The target was antibiotic biosynthesis monooxygenase from Mycobacterium.

Target sequence: MTVTVTLELRFKPEEVAAGRELMGRTLEVTRAFEGNVRTYTLVDADDEAHWLIYEIWESVEADDAYRAFRAGEGKVTQLPPLLAAPPVKTRYVDSDI

Starting antibody Fv (heavy chain H: and light chain L:, each numbered sequentially): VH: QVQLTESGPGLVAPSQSLSITCTVSGFSPTFSLDHWVRQPPGKGLEWLVVISFNNRKFYNSALKSRLSISKDNSKSQVFLKMNSLQTDDTAMYYCARFADEWYWGQGTTLTVSS VL: DIELTQSPATLSVTPGDSVSLSCRASQSVFSNLHWYQQKSHESPRLLIKYVSSRDSGIPSRFSGSGSGTDFTLSINSVETEDFGMYFCQQTEEYPLTFGGGTKLEIK

Modelled complex:
Amino acid sequence: MTVTVTLELRFKPEEVAAGRELMGRTLEVTRAFEGNVRTYTLVDADDEAHWLIYEIWESVEADDAYRAFRAGEGKVTQLPPLLAAPPVKTRYVDSDI
Amino acid sequence: QVQLTESGPGLVAPSQSLSITCTVSGFSPTFSLDHWVRQPPGKGLEWLVVISFNNRKFYNSALKSRLSISKDNSKSQVFLKMNSLQTDDTAMYYCARFADEWYWGQGTTLTVSS
Amino acid sequence: DIELTQSPATLSVTPGDSVSLSCRASQSVFSNLHWYQQKSHESPRLLIKYVSSRDSGIPSRFSGSGSGTDFTLSINSVETEDFGMYFCQQTEEYPLTFGGGTKLEIK
Repeated sequence: MTVTVTLELRFKPEEVAAGRELMGRTLEVTRAFEGNVRTYTLVDADDEAHWLIYEIWESVEADDAYRAFRAGEGKVTQLPPLLAAPPVKTRYVDSDI
Repeated sequence: QVQLTESGPGLVAPSQSLSITCTVSGFSPTFSLDHWVRQPPGKGLEWLVVISFNNRKFYNSALKSRLSISKDNSKSQVFLKMNSLQTDDTAMYYCARFADEWYWGQGTTLTVSS
Repeated sequence: DIELTQSPATLSVTPGDSVSLSCRASQSVFSNLHWYQQKSHESPRLLIKYVSSRDSGIPSRFSGSGSGTDFTLSINSVETEDFGMYFCQQTEEYPLTFGGGTKLEIK
């Protein structure tokens, strides 16, 4: 069963250009990772430093494998210094509505 | 220094198959995406196919039935195969690798002619 | 598939002119839009990545802008070494696609 994951990012205003470049490179790997169905990059229409990464995964297991990758070998150590606040990750399942 | 080198047959007859090898030297990436791109003479760039570090593959929609990609990590090689060649498959064929940065080979020419 | 349409097809200019090249996507590619330069008999050379970030060693006269579906490569004060082909590429979704190119040539 597919799951949807959102990753909310708040960049320091002066780091938006660097954040764009870093996330572009990071998400190239994400889109090619086994089980990623789709990954969208959304930017707050009123705040270019406020982003939402919207990910669809084939299963909870696929998302878990990806998170384990990012916690280990695939860790993006360049991201925290660019952020004004910690990322917020939320995982959703489909609604019956 | 990262270097990508394509090697292929140069000239083939219509209806035959193309096999090109990309050999990558100068680094040992943990996570890379390996692409093939072609360019017909005097025309634009056309993306063909990618293979990911965990063997996921994506194909050009119009060419999918004729393309295959594989790799041998122990030899640092990526292989392109294309079947049922026609004269309009004549092009420069490039391999390219994404590993935080993009790296391009110099290309190898394929001419499809009787 | 995301189609990228570049305009104009050919741009004839005198060295010292400033120019803008257009790339339009058939659907949003967000910031996953890149620009390449290609001179005769050479491999493509990445100029601008992720809309506006110059690749290493690229002169500051090159700049990129845009978002979503409408993107521009600007060259301030064209130099003789800048003549050649320019391609945009999207990496938002597979299959990856390139624009048809703009030829920048001397007037």

The structures and binding effects described here, however plausible, were computed rather than measured.

## Trial 1: L:Y50W

L:Y50, in CDR-L2, lay against the target's helical residues E21, G24 and R25 and hydrogen-bonded to the R25 backbone. Against the target, L:Y50W made for a worse predicted binder, so the starting design remained the current lead.

Tryptophan covered the same residues but lost the hydrogen bond. H:R56 also lost its bond to the backbone of target R31, and L:S31 its packing against target R20. The larger ring, lacking tyrosine's hydroxyl, probably fitted the helix less well.

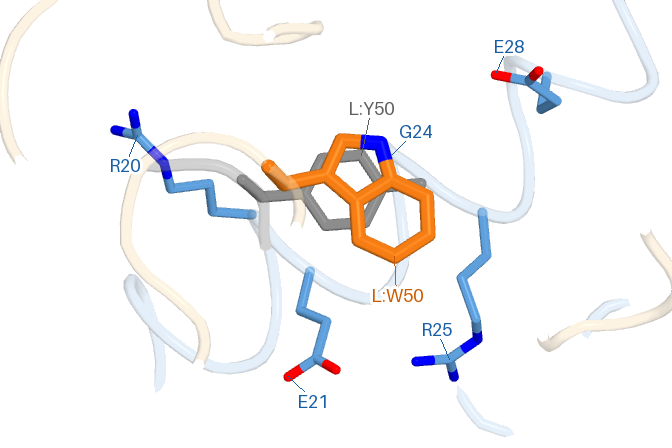
L:Y50W beside target R20, E21, G24, R25 and E28, with the old side chain gray, the new one orange and the target's residues blue. Here and below, any dashes link polar atoms that lie close in one sampled model; only those that persist from model to model count as bonds in the text.

## Trial 2: H:F31I

H:F31, in CDR-H1, rested on the target's F69 and E73. Predicted affinity after H:F31I stood above that of the current lead, and the substitution was carried forward.

Isoleucine kept F69 and traded E73 for V29. Elsewhere, L:Y50 gained a hydrogen bond to target E28, and the L:E92 backbone gained one to target R38. A compact, branched side chain may have suited the hydrophobic V29/F69 patch and let the Fv settle better.

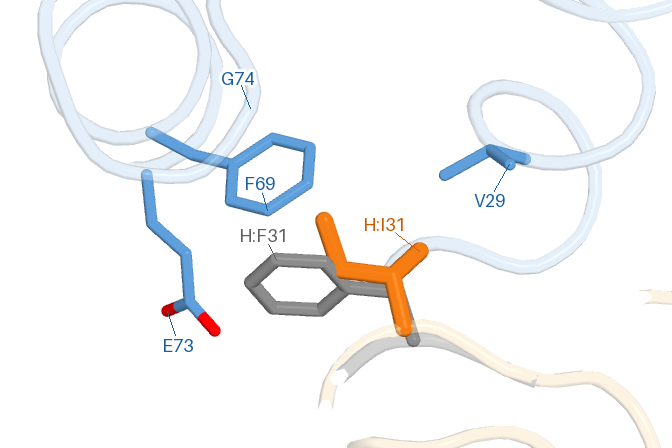
H:F31I with target V29, F69, E73 and G74.

## Trial 3: H:N54Y

H:N54, in CDR-H2, only grazed the target's A32, F33 and E34, where a helix gives way to a loop. H:N54Y was likely a large setback for binding and was dropped.

Tyrosine packed against F33, while the L:E92 backbone lost its bond to target R38. These contacts did not readily explain so large an effect, though a rigid ring may have been hard to accommodate beside the loop.

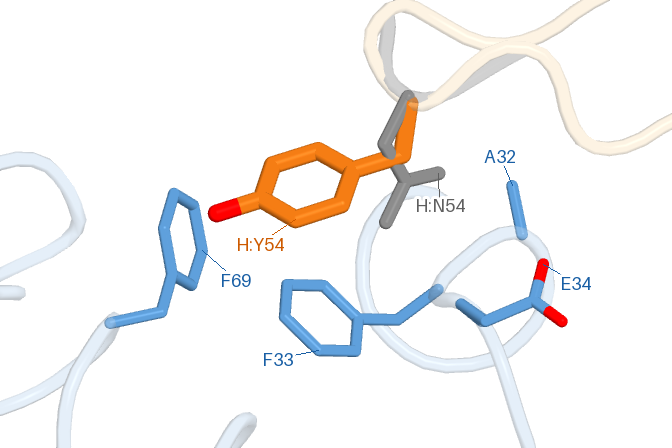
H:N54Y with target A32, F33, E34 and F69.

## Trial 4: H:L33F

H:L33, in CDR-H1, sat against the target's A32. Versus the current lead, the H:L33F variant was predicted to be by far the weaker binder, and leucine stayed.

The modelled complex was too uncertain for new contacts to be read. An alanine lets a partner come very close to the helix, so there may have been no room for a phenyl ring.

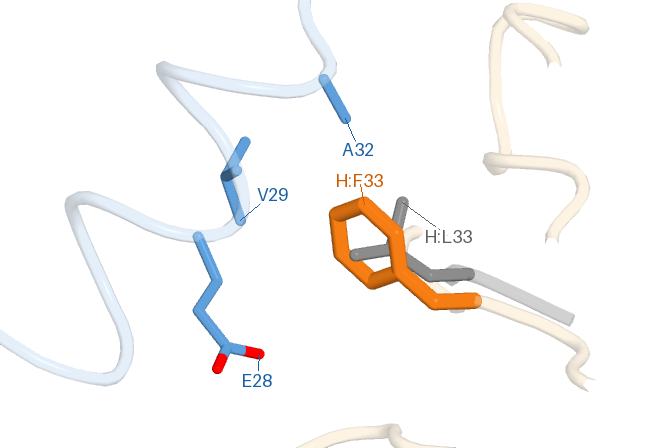
H:L33F with target E28, V29 and A32.

## Trial 5: H:D100E

H:D100, in CDR-H3, formed a salt bridge with the target's R25. When the binder was modified through H:D100E, its computed affinity held steady, and the current lead was kept.

The longer glutamate retained the charge but hardly reached R25. Losing the bridge at no clear cost suggested that it contributed little, as is common for charge pairs exposed to water.

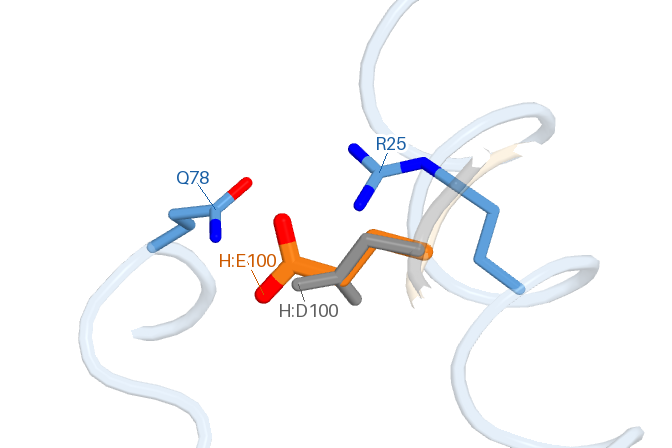
H:D100E with target R25 and Q78.

## Trial 6: L:H34M

L:H34, in CDR-L1, had only marginal contact with the target's E28. The L:H34M variant's predicted affinity was maintained, and the substitution was not adopted.

Methionine was just as peripheral to E28. Exchanging a polar ring for a flexible hydrophobic chain probably mattered little because neither engaged the target closely.

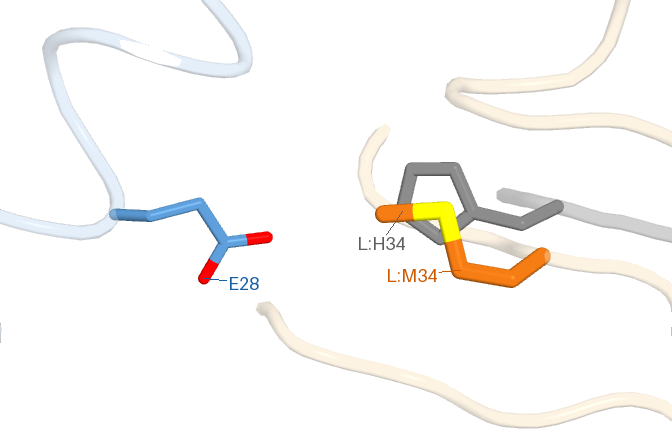
L:H34M with target E28.

## Trial 7: H:F98Y

H:F98, in CDR-H3, lay across the target's R25 and E28, about one helical turn apart. H:F98Y made for a much worse binder in the prediction and was set aside.

Tyrosine kept R25 but lost E28, and the salt bridge from H:D100 to R25 disappeared. Since that bridge had seemed dispensable in trial 5, the likelier cause was the added hydroxyl, which may have pushed the ring out of a snug position.

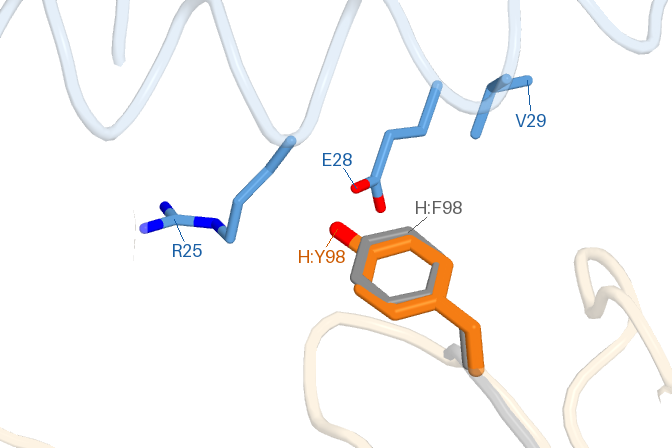
H:F98Y with target R25, E28 and V29.

## Trial 8: L:S31G

L:S31, in CDR-L1, only brushed the target's R20 in the current lead. After L:S31G, modelled affinity stood higher, and this variant, which also carried H:F31I, became the current lead.

Glycine itself made little contact with R20, but the L:Y50 backbone and L:S52 both gained hydrogen bonds to it. The benefit therefore seemed indirect: removing the side chain may have cleared room for the arginine to reach CDR-L2.

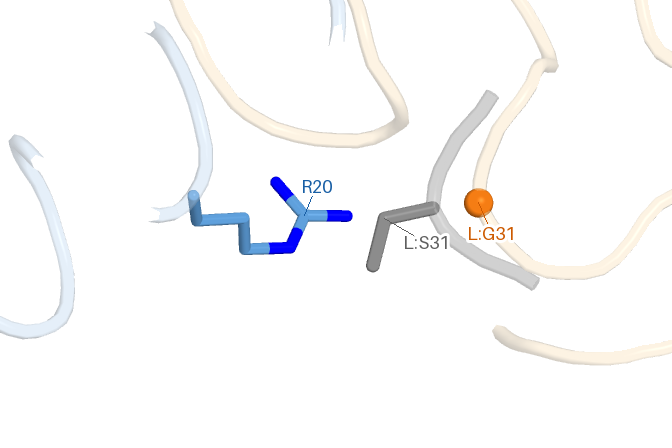
L:S31G with target R20.

## Trial 9: L:T91V

L:T91, in CDR-L3, hydrogen-bonded to the target's E28. L:T91V was likely a wash, and threonine was retained.

Valine, similar in shape but without a hydroxyl, packed against E28, while L:H34 picked up a hydrogen bond to that glutamate. The histidine plausibly made up for the missing donor.

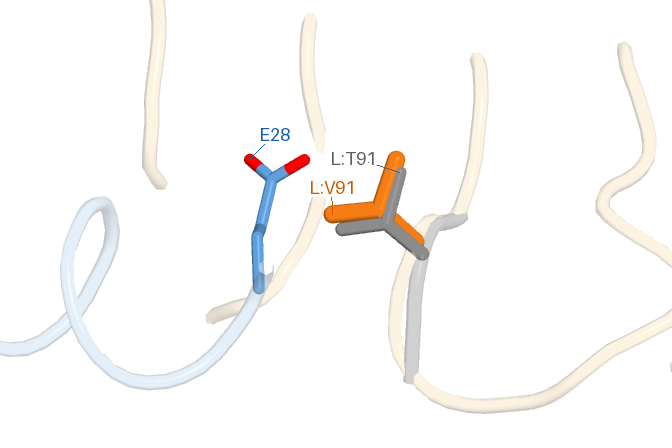
L:T91V with target E28.

## Trial 10: L:F30W

L:F30, in CDR-L1, leaned on Y40 in a strand of the target. Versus the current lead, the L:F30W variant was predicted to be the weaker binder and was discarded.

Tryptophan kept Y40 and reached L42 as well, but L:S52 lost its hydrogen bond to target R20. The extra bulk may have shifted the neighboring loops, costing more than the wider hydrophobic contact returned.

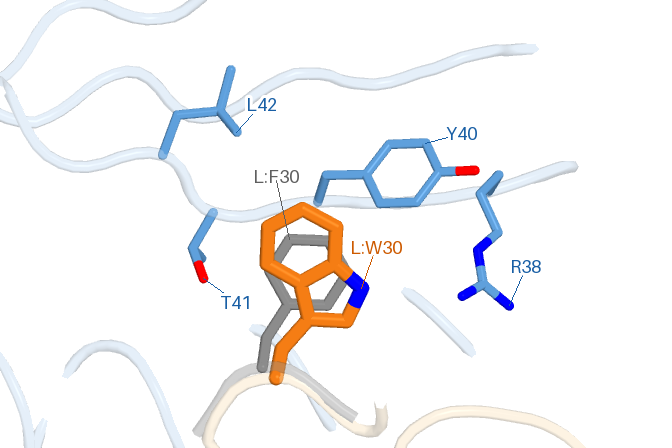
L:F30W with target R38, Y40, T41 and L42.

## Trial 11: L:S52D

L:S52, in CDR-L2, had been hydrogen-bonded to the target's R20 since trial 8. With the binder modified through L:S52D, expected affinity held steady, so serine stayed.

Aspartate replaced the hydrogen bond with a salt bridge to R20. The added attraction was perhaps offset by the cost of drawing a charged group partly out of water.

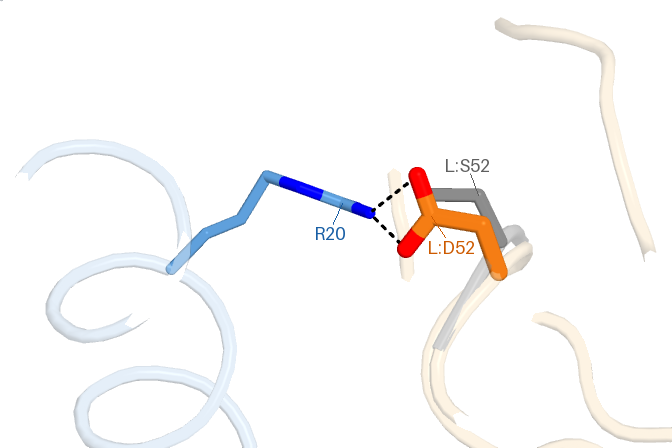
L:S52D with target R20.

## Trial 12: H:N54Q

H:N54 still only skimmed the target's A32, F33 and E34. The H:N54Q variant's predicted affinity increased, and it became the current lead, with H:F31I and L:S31G retained.

Glutamine packed against F33 and hydrogen-bonded to the E34 backbone, while the L:E92 backbone lost its bond to target R38. Tyrosine in trial 3 had shown the same F33 contact and the same loss, so neither accounted for the opposite outcomes. Glutamine's advantage probably lay in a flexible amide long enough to reach the loop's backbone.

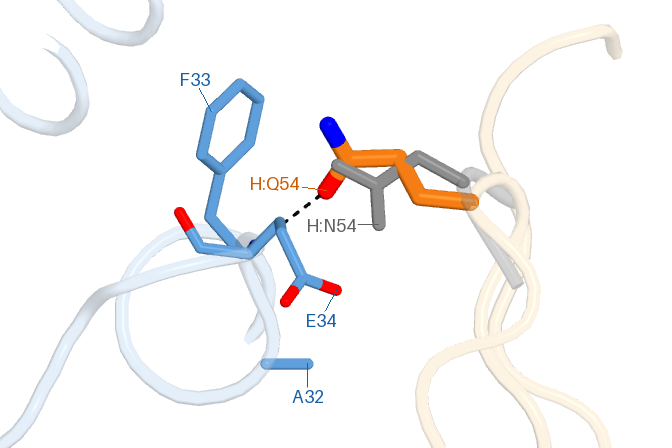
H:N54Q with target A32, F33 and E34.

## Trial 13: L:E93D

L:E93, in CDR-L3, formed a salt bridge with R38 on a target strand. Against the target, L:E93D made for an essentially unchanged binder in the prediction and was not taken up.

Aspartate preserved the bridge and also packed against R38. The long, mobile arginine could apparently meet an acid of either length.

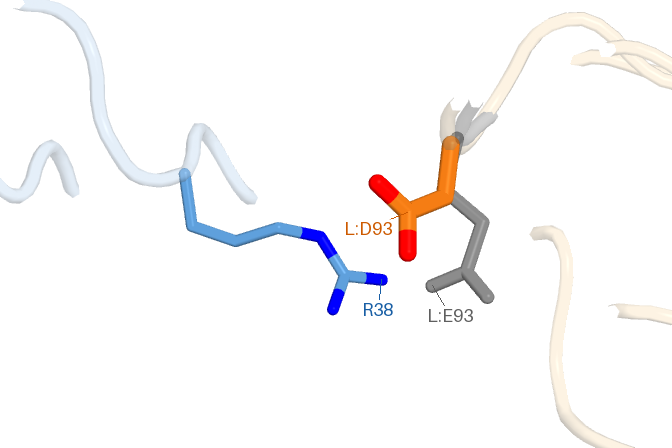
L:E93D with target R38.

## Trial 14: L:T91V

This substitution was tried again, now alongside H:N54Q, where L:T91 both packed against and hydrogen-bonded to the target's E28. Computed affinity after L:T91V stood level with that of the current lead, which was kept.

As before, valine lay against E28 and L:H34 supplied a hydrogen bond to it. The repeat supported the idea that either residue could serve as the donor.

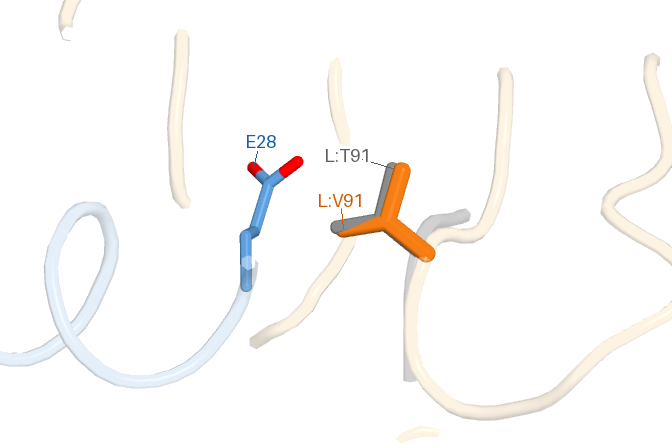
L:T91V with target E28.

## Trial 15: L:E92L

L:E92, in CDR-L3, had begun with salt bridges to the target's R31 and R38, but by now it only grazed R31, T39 and Y40. L:E92L was likely a wash for binding, and glutamate remained.

Leucine packed against Y40, and its backbone hydrogen-bonded to R31. The charge appeared unnecessary in this design, though the contacts did not explain why the new interactions brought no gain.

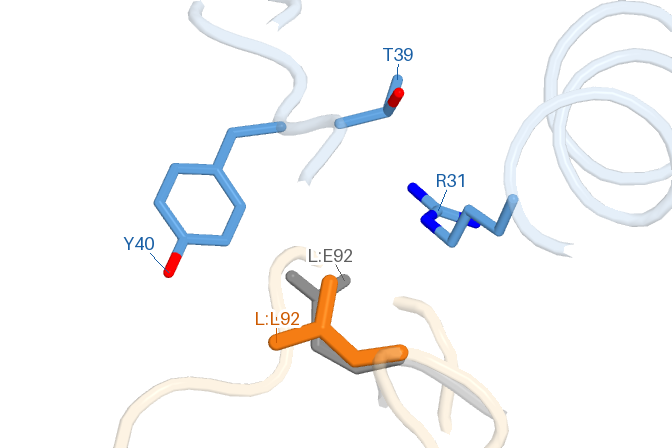
L:E92L with target R31, T39 and Y40.

## Trial 16: H:R56Y

H:R56, in CDR-H2, lay along the target's F33 and E34 and hydrogen-bonded to the backbone of F33 and N36. Versus the current lead, the H:R56Y variant was probably the weaker binder and was not kept.

Tyrosine retained only the packing against E34. Arginine's guanidinium can donate to several backbone carbonyls at once, and a stiff ring with a lone hydroxyl presumably could not replace that hold on the loop.

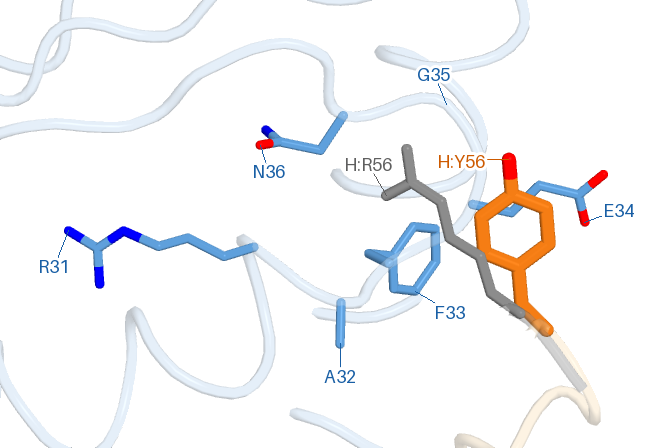
H:R56Y with target R31, A32, F33, E34, G35 and N36.

## Trial 17: L:T91Y

L:T91 still lay against the target's E28 and hydrogen-bonded to it. When the binder was modified through L:T91Y, its predicted affinity fell, and the current lead stood.

Tyrosine touched E28 without a hydrogen bond, and L:Y50 lost its bond to the backbone of target G24. Valine had been tolerated here, so size was the likely problem: the ring may have disturbed L:Y50 and, unlike valine, did not bring L:H34 in as a replacement donor.

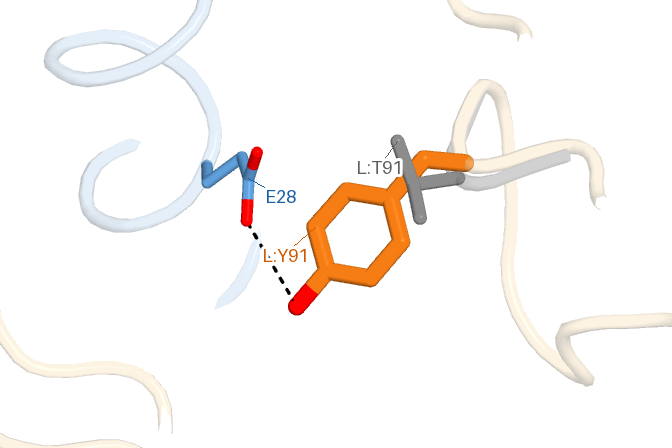
L:T91Y with target E28.

## Trial 18: H:D100G

H:D100 packed against the target's R25 and formed a salt bridge with it. The H:D100G variant's modelled affinity was maintained, and the current lead was left as it was.

Glycine gave up the bridge and almost all contact with R25. Together with H:D100E, this suggested that the position added little to binding.

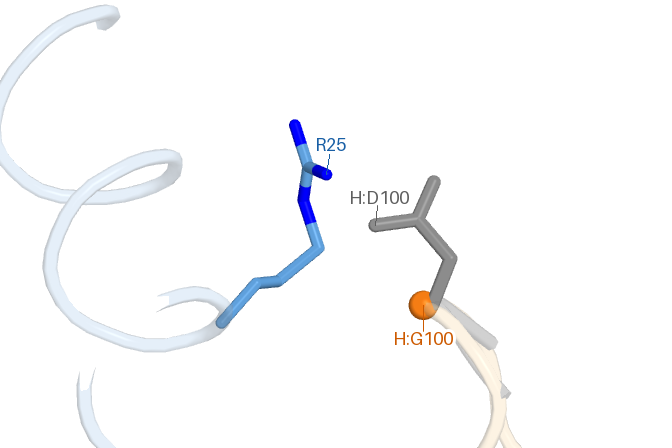
H:D100G with target R25.

## The final design

The best design overall was the lead from trial 12, carrying H:F31I, H:N54Q and L:S31G. It was predicted to bind far better than the starting Fv, and its interface was modelled with confidence.

Final sequences: VH: QVQLTESGPGLVAPSQSLSITCTVSGFSPTISLDHWVRQPPGKGLEWLVVISFQNRKFYNSALKSRLSISKDNSKSQVFLKMNSLQTDDTAMYYCARFADEWYWGQGTTLTVSS VL: DIELTQSPATLSVTPGDSVSLSCRASQSVFGNLHWYQQKSHESPRLLIKYVSSRDSGIPSRFSGSGSGTDFTLSINSVETEDFGMYFCQQTEEYPLTFGGGTKLEIK

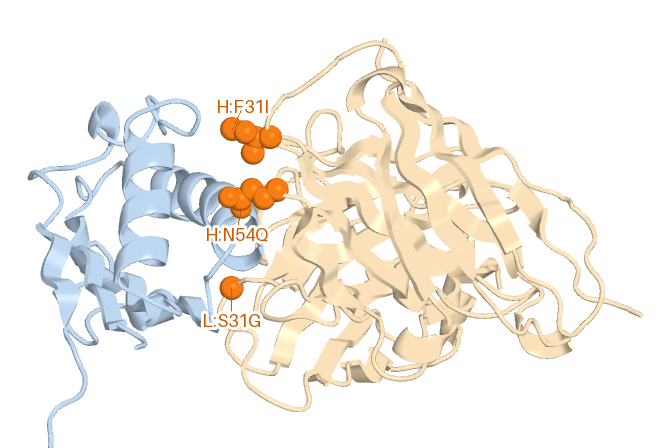
The whole final complex, with the target pale blue, the binder pale orange and the side chains that differ from the start as orange spheres.

## What the predictions favored

The target's helix from R20 to A32 carried much of the interface. The predictions favored tyrosine at L:50, bonding to the helix backbone and E28, phenylalanine at H:98 across R25 and E28, and leucine at H:33 against A32. E28 suited a small branched residue at L:91 with a hydrogen-bond donor there or nearby. Glycine was preferred at L:31, apparently giving R20 access to CDR-L2.

The target's hydrophobic V29/F33/F69 patch favored isoleucine at H:31, alongside the untested H:F53. The loop from F33 to N36 favored long, flexible donors able to reach its backbone, namely glutamine at H:54 and arginine at H:56. On the strand, target Y40 was better served by phenylalanine than tryptophan at L:30.

Charge pairs offered little leverage. The bridge from H:100 to target R25 was dispensable, a new one from L:52 to R20 added nothing clear, and either acid at L:93 served R38. The bridge from framework residue L:K49 to target E21 went untested.

The main thing to avoid was added aromatic bulk. Every substitution that introduced or enlarged an aromatic side chain lowered predicted affinity, most severely at H:33, H:54 and H:98.